# A minibinder for a Pseudomonas histidine phosphatase family protein

Our target was a histidine phosphatase family protein from Pseudomonas, or possibly one domain of it. Its binding site combined hydrophobic helical surfaces with a stretch rich in positively charged side chains, mostly arginines.

The target sequence: MIYLIRHATPLIDYKPCNAHSAKLLLDEYNQTSSIDEGEIVAFLSQPDLSQVLLATEANIISSPVNRAYATACRLFEATRIQQDARLREYDLRLSSIPVLKMGVRHWFALHRILWLLGISLGAASRKAEHQRALGVADELYSSCGEPGKTTIVISHGMFLRTVRKTLQKRGLQARRVYRSGCFTVESLTP

The starting binder, 64 residues long: SGLNPPELLARIIELGYNYTMPGMFGDPPPVEGPEEEAEVEEEDYDELDRLLAEYEELRARAAQ

Modelled complex:
């Protein structure tokens, strides 16, 4: 059995910004451990959903990115968690070129759209990131063939979507166990 | 897809904007709201994947 867990919602104050301030906000996002723990507490308050996850002897693997690791630590003892840099979110870089004043969300959306179209601005390409996700999905699929083995993955939205789609193409069945904000729990079974 | 190259690009931009604008920092939004809306959003993300694959094929051909 495989569990895919997206980190809880990061708590970041948006500000009106220019290109420089947007880089600082992205840096804060990439470094913050501040998450909406209420999303996790609500899950833990439902023992019919959470007990199977918490009681299972499992291999627990988390992205080292602080928002994901903070989520993992809220669910599991830190000593049980292996950090794996392959589980990090798809890369993003912002241009340093001065730009028309726009809302911070529009600026990030613009750069993600550019990245989707192959303009990565020094970030890892979409192709490279996809291959990283496929490699992790293949490893998870191989472990799923071993009876009684459960792997729990705490990671990010774009990365985990690729992993889930890959595992589904291999014949696994995905089920949404829980969702609140960014925090999501999905199970995948043969 | 049945889209000519300008239409393909325009649709990718539209779907990419919808995928990232409600979220944070270019990441996908929270999955909230009725299950029916979540299913429609997933279908749009699947379309985006297909169109990006088609776009990448066009770019590869143009680079030859």
């Amino acid at each position: 059995m495989i569990y895919l867990i997206r980190h809880a919602t990061p708590l970041i104050d948006y500000k009106p910004c220019n290109a420089h301030s947007a880089k600082l906000l992205l840096d804060e996002y990439n470094q913050t451990s501040s998450i909406d723990e209420g999303e996790i507490v609500a899950f833990l308050s439902q023992p019919d959903l959470s007990q199977v996850l918490l009681a299972t002897e499992a291999n627990i693997i988390s992205s080292p990115v602080n928002r994901a690791y903070a989520t993992a630590c809220r669910l599991f003892e830190a000593t049980r968690i292996q950090q794996d840099a392959r589980l990090r979110e798809y890369d993003l870089r912002l241009s340093s070129i001065p730009v028309l004043k726009m809302g911070v969300r529009h600026w990030f959306a613009l750069h993600r759209i550019l990245w989707l179209l192959g303009i990565s601005l020094g970030a890892a390409s979409r192709k490279a990131e996809h291959q990283r996700a496929l490699g992790v999905a293949d490893e998870l699929y191989s472990s799923c063939g071993e009876p009684g083995k459960t792997t729990i993955v705490i990671s990010h939205g774009m990365f985990l979507r690729t992993v889930r789609k890959t595992l589904q193409k291999r014949g696994l069945q995905a089920r949404r166990v829980y969702r609140s904000g960014c925090f999501t729990v999905e199970s995948l079974t043969p | 897809s049945g889209l000519n190259p300008p239409e393909l690009l325009a649709r990718i931009i539209e779907l990419g904007y919808n995928y990232t604008m409600p979220g944070m920092f270019g990441d996908p939004p929270p999955v909230e709201g009725p299950e029916e809306e979540a299913e429609v959003e997933e279908e749009d993300y699947d379309e985006l994947d297909r169109l990006l694959a088609e776009y990448e094929e066009l770019r590869a051909r143009a680079a030859q």

The binder had two helices joined by a loop. The first helix laid nonpolar side chains against target residues such as F108, I113 and L117, while the second offered acidic side chains to target R161, R164 and K165.

All structures and effects came from computation, not from experiment. At each step, a script made substitutions in the best design so far, which I will call the template.

## E43Q+D44E

The model suggested that E43Q+D44E left affinity for the target far higher than before. In the second helix, one substitution removed a negative charge and the other lengthened an acidic side chain, yet neither position held a steady target contact before or after.

Instead, the binder settled differently on the site. Its Y19 gained packing against target R112 and L116, and its Y17 against target A109, while its M21 and F25 gave up some contacts. The benefit was presumably indirect, and we cannot assign it to either substitution alone. The pair was carried forward.

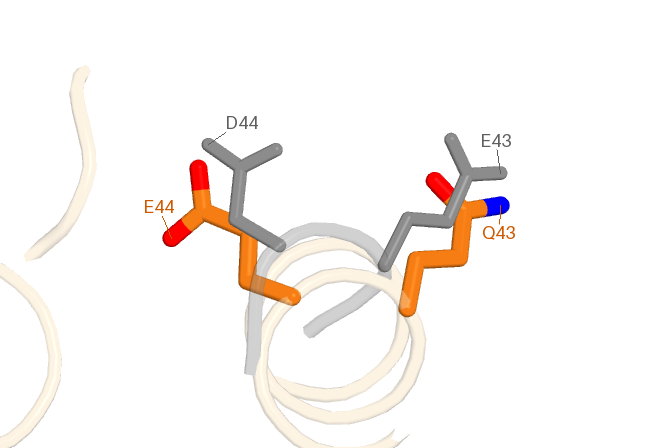
E43Q+D44E, with old side chains in gray and new ones in orange; target residues, blue in the close-ups, were too distant to draw here. Only one of the repeated predictions is pictured each time, with dashes for its possible hydrogen bonds; only those that persist from model to model count as bonds in the text.

## N18R

N18R in the binder was expected to lower affinity for the target. Neither side chain at this first-helix position engaged the target steadily, but the neighbors changed. Binder Y17 lost its hydrogen bond to target H106 while gaining contact with target I113, and binder Y19 came away from target R112 and L116. Arginine may have disturbed how this helix sat. The template kept N18.

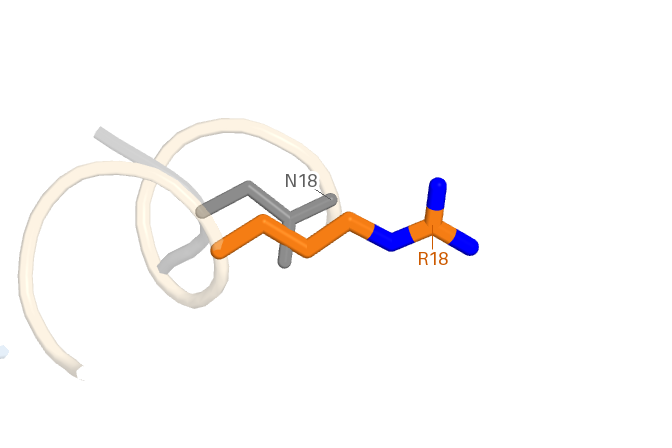
N18R, with no target residue near enough to draw.

## G33S

With G33S, the binder was predicted to bind the target far worse. This loop position had no lasting target contact in either form. Elsewhere, binder Y19, T20 and M24 lost contacts with target R112, M158 and Y29, respectively. Glycine allows backbone shapes that other residues resist, and the loop may have needed one of them. G33 stayed.

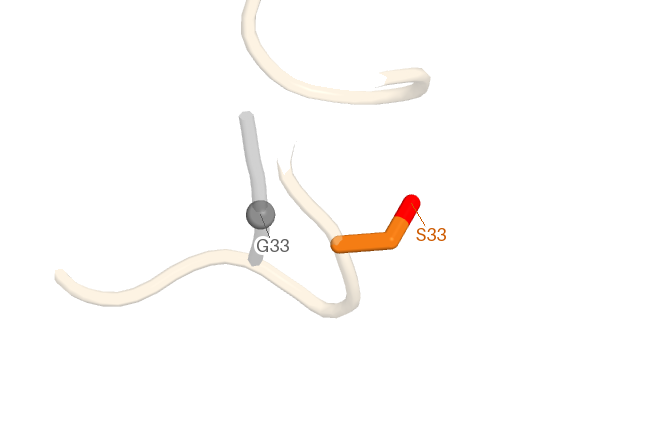
G33S, with no target residue within drawing range.

## R50E

The model suggested that R50E left affinity lower than before. An extra acid might seem to suit so basic a site, but neither residue at this second-helix position had a steady target partner. Binder D27 lost its salt bridge to target R105, and binder Y19 and T20 lost some packing. No direct contact explained these distant changes, and R50 was retained.

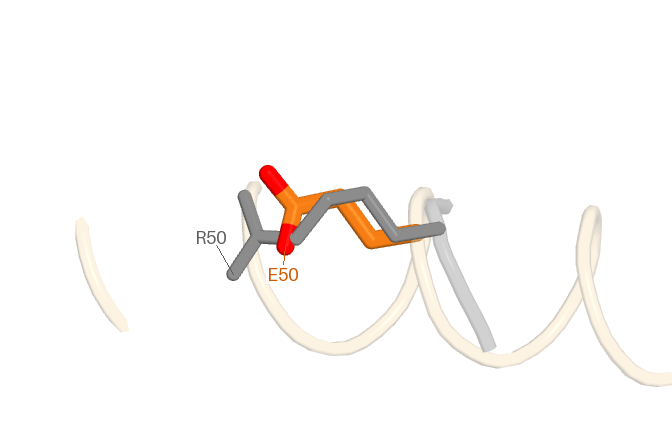
R50E, too far from the target for any of its residues to appear.

## D46E

D46E in the binder was expected to weaken binding. On the second helix, both acids formed a salt bridge with target K165, so the extra length won no new partner. Other contacts were traded: binder E42, for example, reached target R161, while binder G23 lost its backbone hydrogen bond to target R6. The shorter acid perhaps suited the spacing better, and it remained in the template.

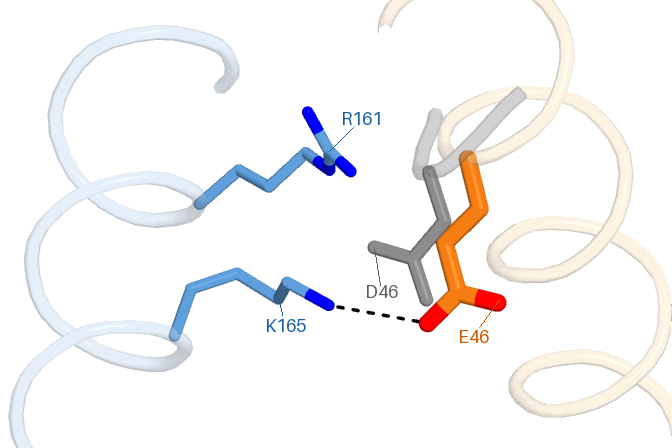
D46E beside target R161 and K165.

## I12W

With I12W, predicted binding was far worse. Binder I12, in the first helix, had rested against target L117. The tryptophan variant could not be placed reliably on the target, so we had no new contacts to read. A plausible inference was that the large ring did not fit where a compact, branched side chain had. The substitution was dropped.

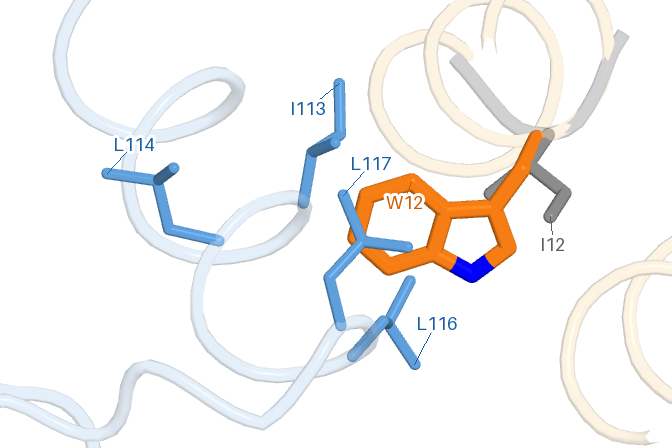
I12W laid onto the earlier design's pose, with target I113, L114, L116 and L117.

## P34E

The model suggested that P34E reduced affinity. Proline, at the start of the second helix, had packed against target R176, whereas glutamate found no steady partner. Binder D27 and E41 gained salt bridges to target R179, but D27 lost its bridge to target R105. Proline's packing or its rigidity seemed more useful here than a charge, and the template kept it.

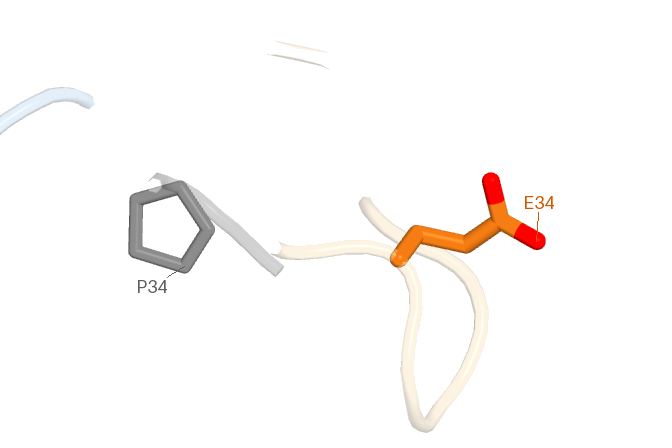
P34E, with the old binder laid onto the new pose and no target residue close enough to show.

## F25W

F25W in the binder was expected to lower affinity. At the end of the first helix, phenylalanine had nestled among target Y14, R105 and F108. Tryptophan left all of these and lay against target H106 instead. The larger ring probably could not occupy the same niche, and F25 stayed.

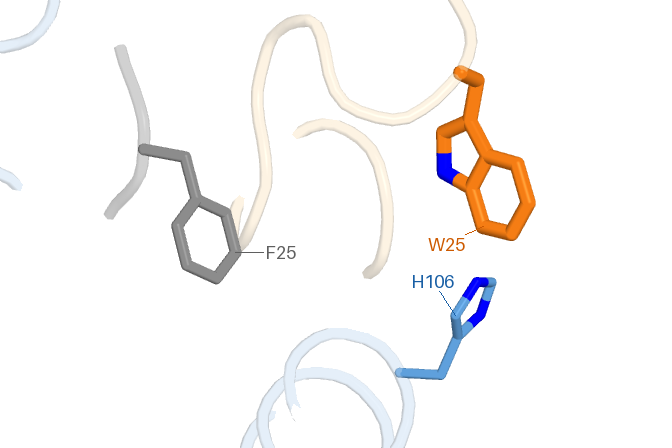
F25W and target H106, with the old binder laid onto the new pose.

## P34E+Y45D

With P34E+Y45D, the binder was predicted to bind far worse. In the second helix, E34 only grazed target R176, where proline had packed. Binder Y45 had leaned on target R161. D45 kept that contact and added salt bridges to target R161 and R164, plus backbone hydrogen bonds to target R161 and K165.

Those attractive contacts did not explain the outcome. Losing the aromatic ring, or binder M24's packing against target Y29, may have outweighed them. Since P34E alone had cost less, Y45D probably added to the penalty. Neither was kept.

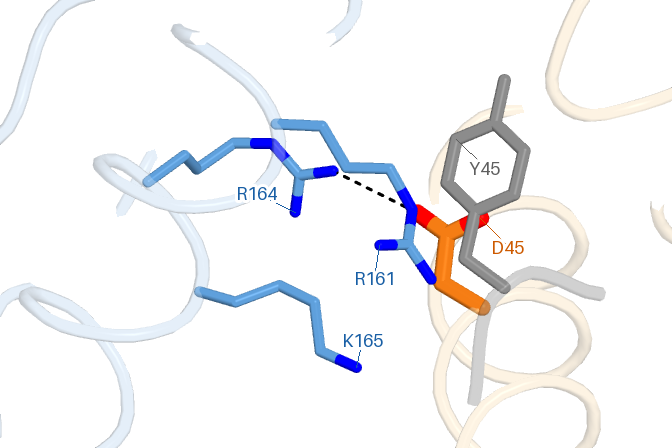
Y45D with target R161, R164 and K165.

## P22H+M24S

The model suggested that P22H+M24S, both late in the first helix, left affinity lower. Binder P22 had made a backbone hydrogen bond to target R6, while histidine merely brushed target R6 and R179. Binder S24 preserved the backbone hydrogen bond to target Y29 but lost methionine's packing against target Y29 and F108. The binder also moved on the site. This step could not separate the two substitutions, and both were discarded.

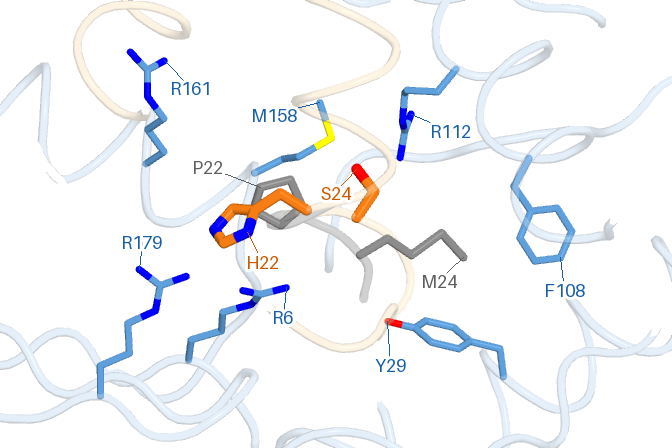
P22H+M24S among target residues including R6, Y29, F108 and R179.

## I13F

I13F in the binder was expected to leave affinity about intact. Both side chains packed from the first helix against target I113, and no other contacts changed. This spot apparently accepted either a branched or an aromatic hydrophobic group. With no clear gain, the template kept I13.

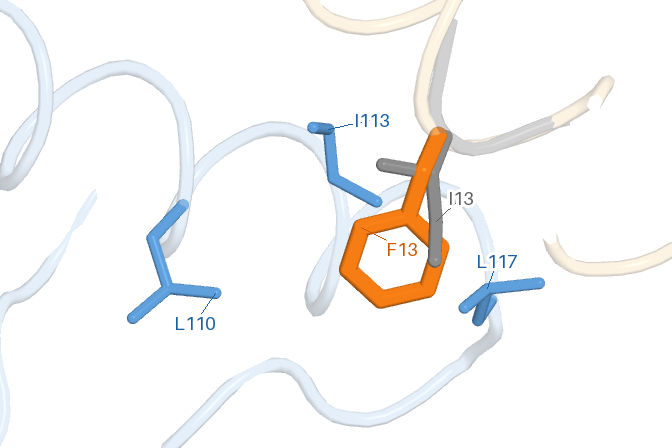
I13F with target L110, I113 and L117.

## E42D

With E42D, the binder was predicted to bind the target better. Shortening this second-helix acid moved its salt bridge from target K165 to target R164. Binder E41 also gained a salt bridge to target R161, and binder Y45 gained packing against target K165. The charge was unchanged, so the benefit probably came from its placement within this basic cluster. D42 joined the template.

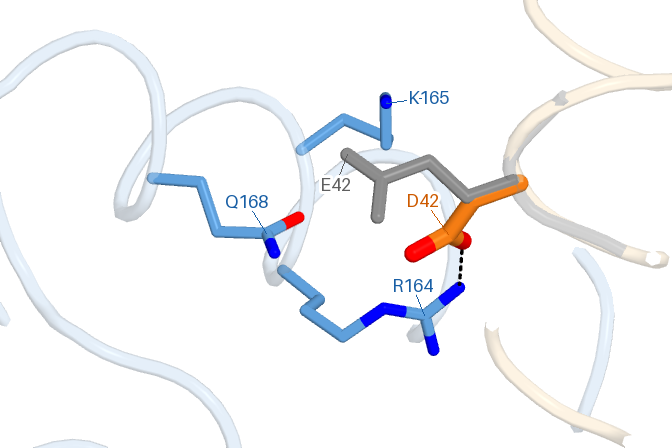
E42D with target R164, K165 and Q168.

## G33S on the D42 template

The model suggested that G33S again left affinity far lower. As before, neither loop residue held on to the target. This time binder D49 lost a salt bridge to target R126, while binder E37 gained one to target R176. A similar penalty with different contact changes pointed toward the loop backbone as the cause. Glycine stayed.

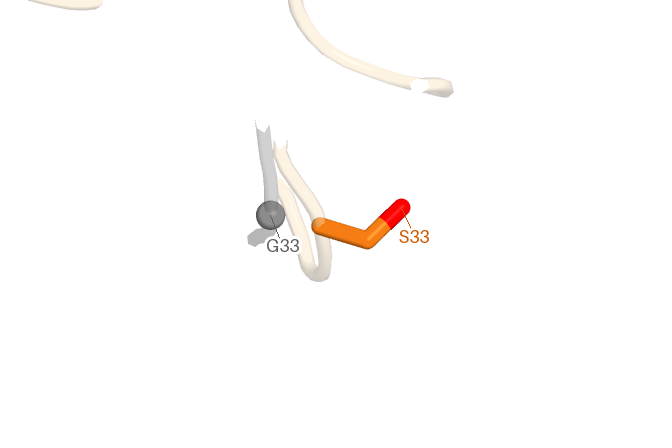
G33S, with no target residue close enough to include.

## P22R

P22R in the binder was expected to raise affinity. Arginine kept the backbone hydrogen bond to target R6 and added no steady contact. Meanwhile, binder Y17 parted from target H106, and binder T20 from target M158, so the contacts did not account for the gain. Replacing proline may have eased the first helix, although histidine here, tried only alongside M24S, had given no such sign. R22 was carried forward.

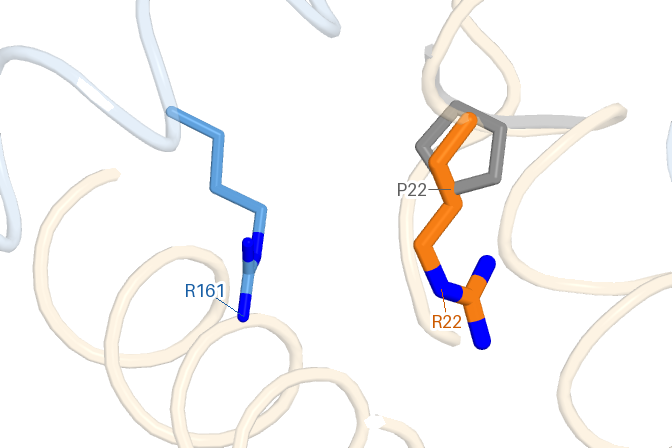
P22R with target R161.

## M24S

With M24S alone, the binder was predicted to bind worse. Serine again kept the backbone hydrogen bond to target Y29 and lost the packing against target Y29 and F108. Binder Y17 regained its contacts with target H106, but that did not compensate. This isolated substitution suggested that methionine's long nonpolar side chain mattered against those aromatic rings, and M24 stayed.

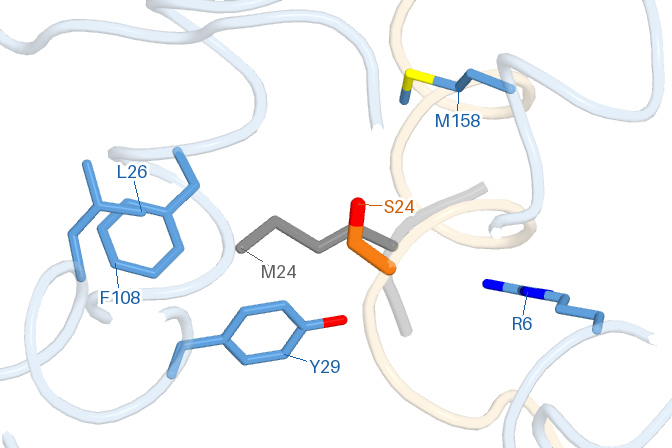
M24S with target R6, L26, Y29, F108 and M158.

## The final design and what the target wanted

The best design overall carried P22R+E42D+E43Q+D44E. It was predicted to bind far better than the start, and its interface was modelled with confidence.

Its sequence: SGLNPPELLARIIELGYNYTMRGMFGDPPPVEGPEEEAEVEDQEYDELDRLLAEYEELRARAAQ

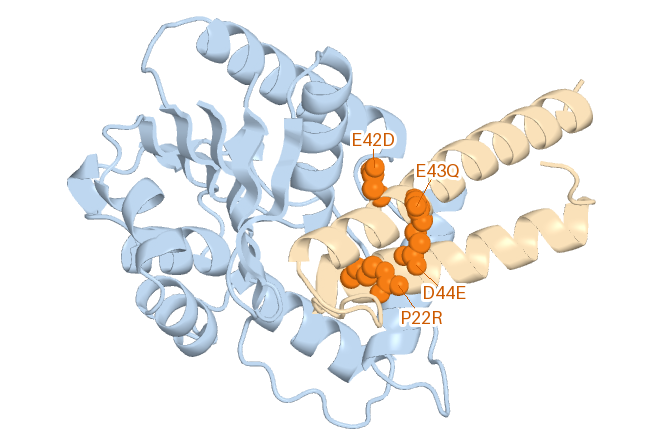
The whole final complex, with the target in pale blue, the binder in pale orange and the side chains of P22R+E42D+E43Q+D44E as orange spheres.

So what did this target want? Along the first helix, the predictions favored nonpolar side chains of suitable size: compact I12 against target L117, isoleucine or phenylalanine at position 13 against target I113, M24 against target Y29 and F108, and F25 among target Y14, R105 and F108. Binder Y19's contact with target R112 disappeared in many poorer variants, although Y19 itself was never substituted.

Along the second helix, they favored well-placed short acids, with D42 facing target R164 and D46 facing target K165, alongside packing from P34 against target R176 and Y45 against target R161. They also favored binder G33, R22 and the Q43 and E44 pair, apparently for indirect reasons.

The predictions argued against tryptophan at binder positions 12 and 25, serine at 24 and 33, and new acids at 34, 50 and probably 45. Even on this basic surface, they favored preserving shape and packing over simply adding negative charge.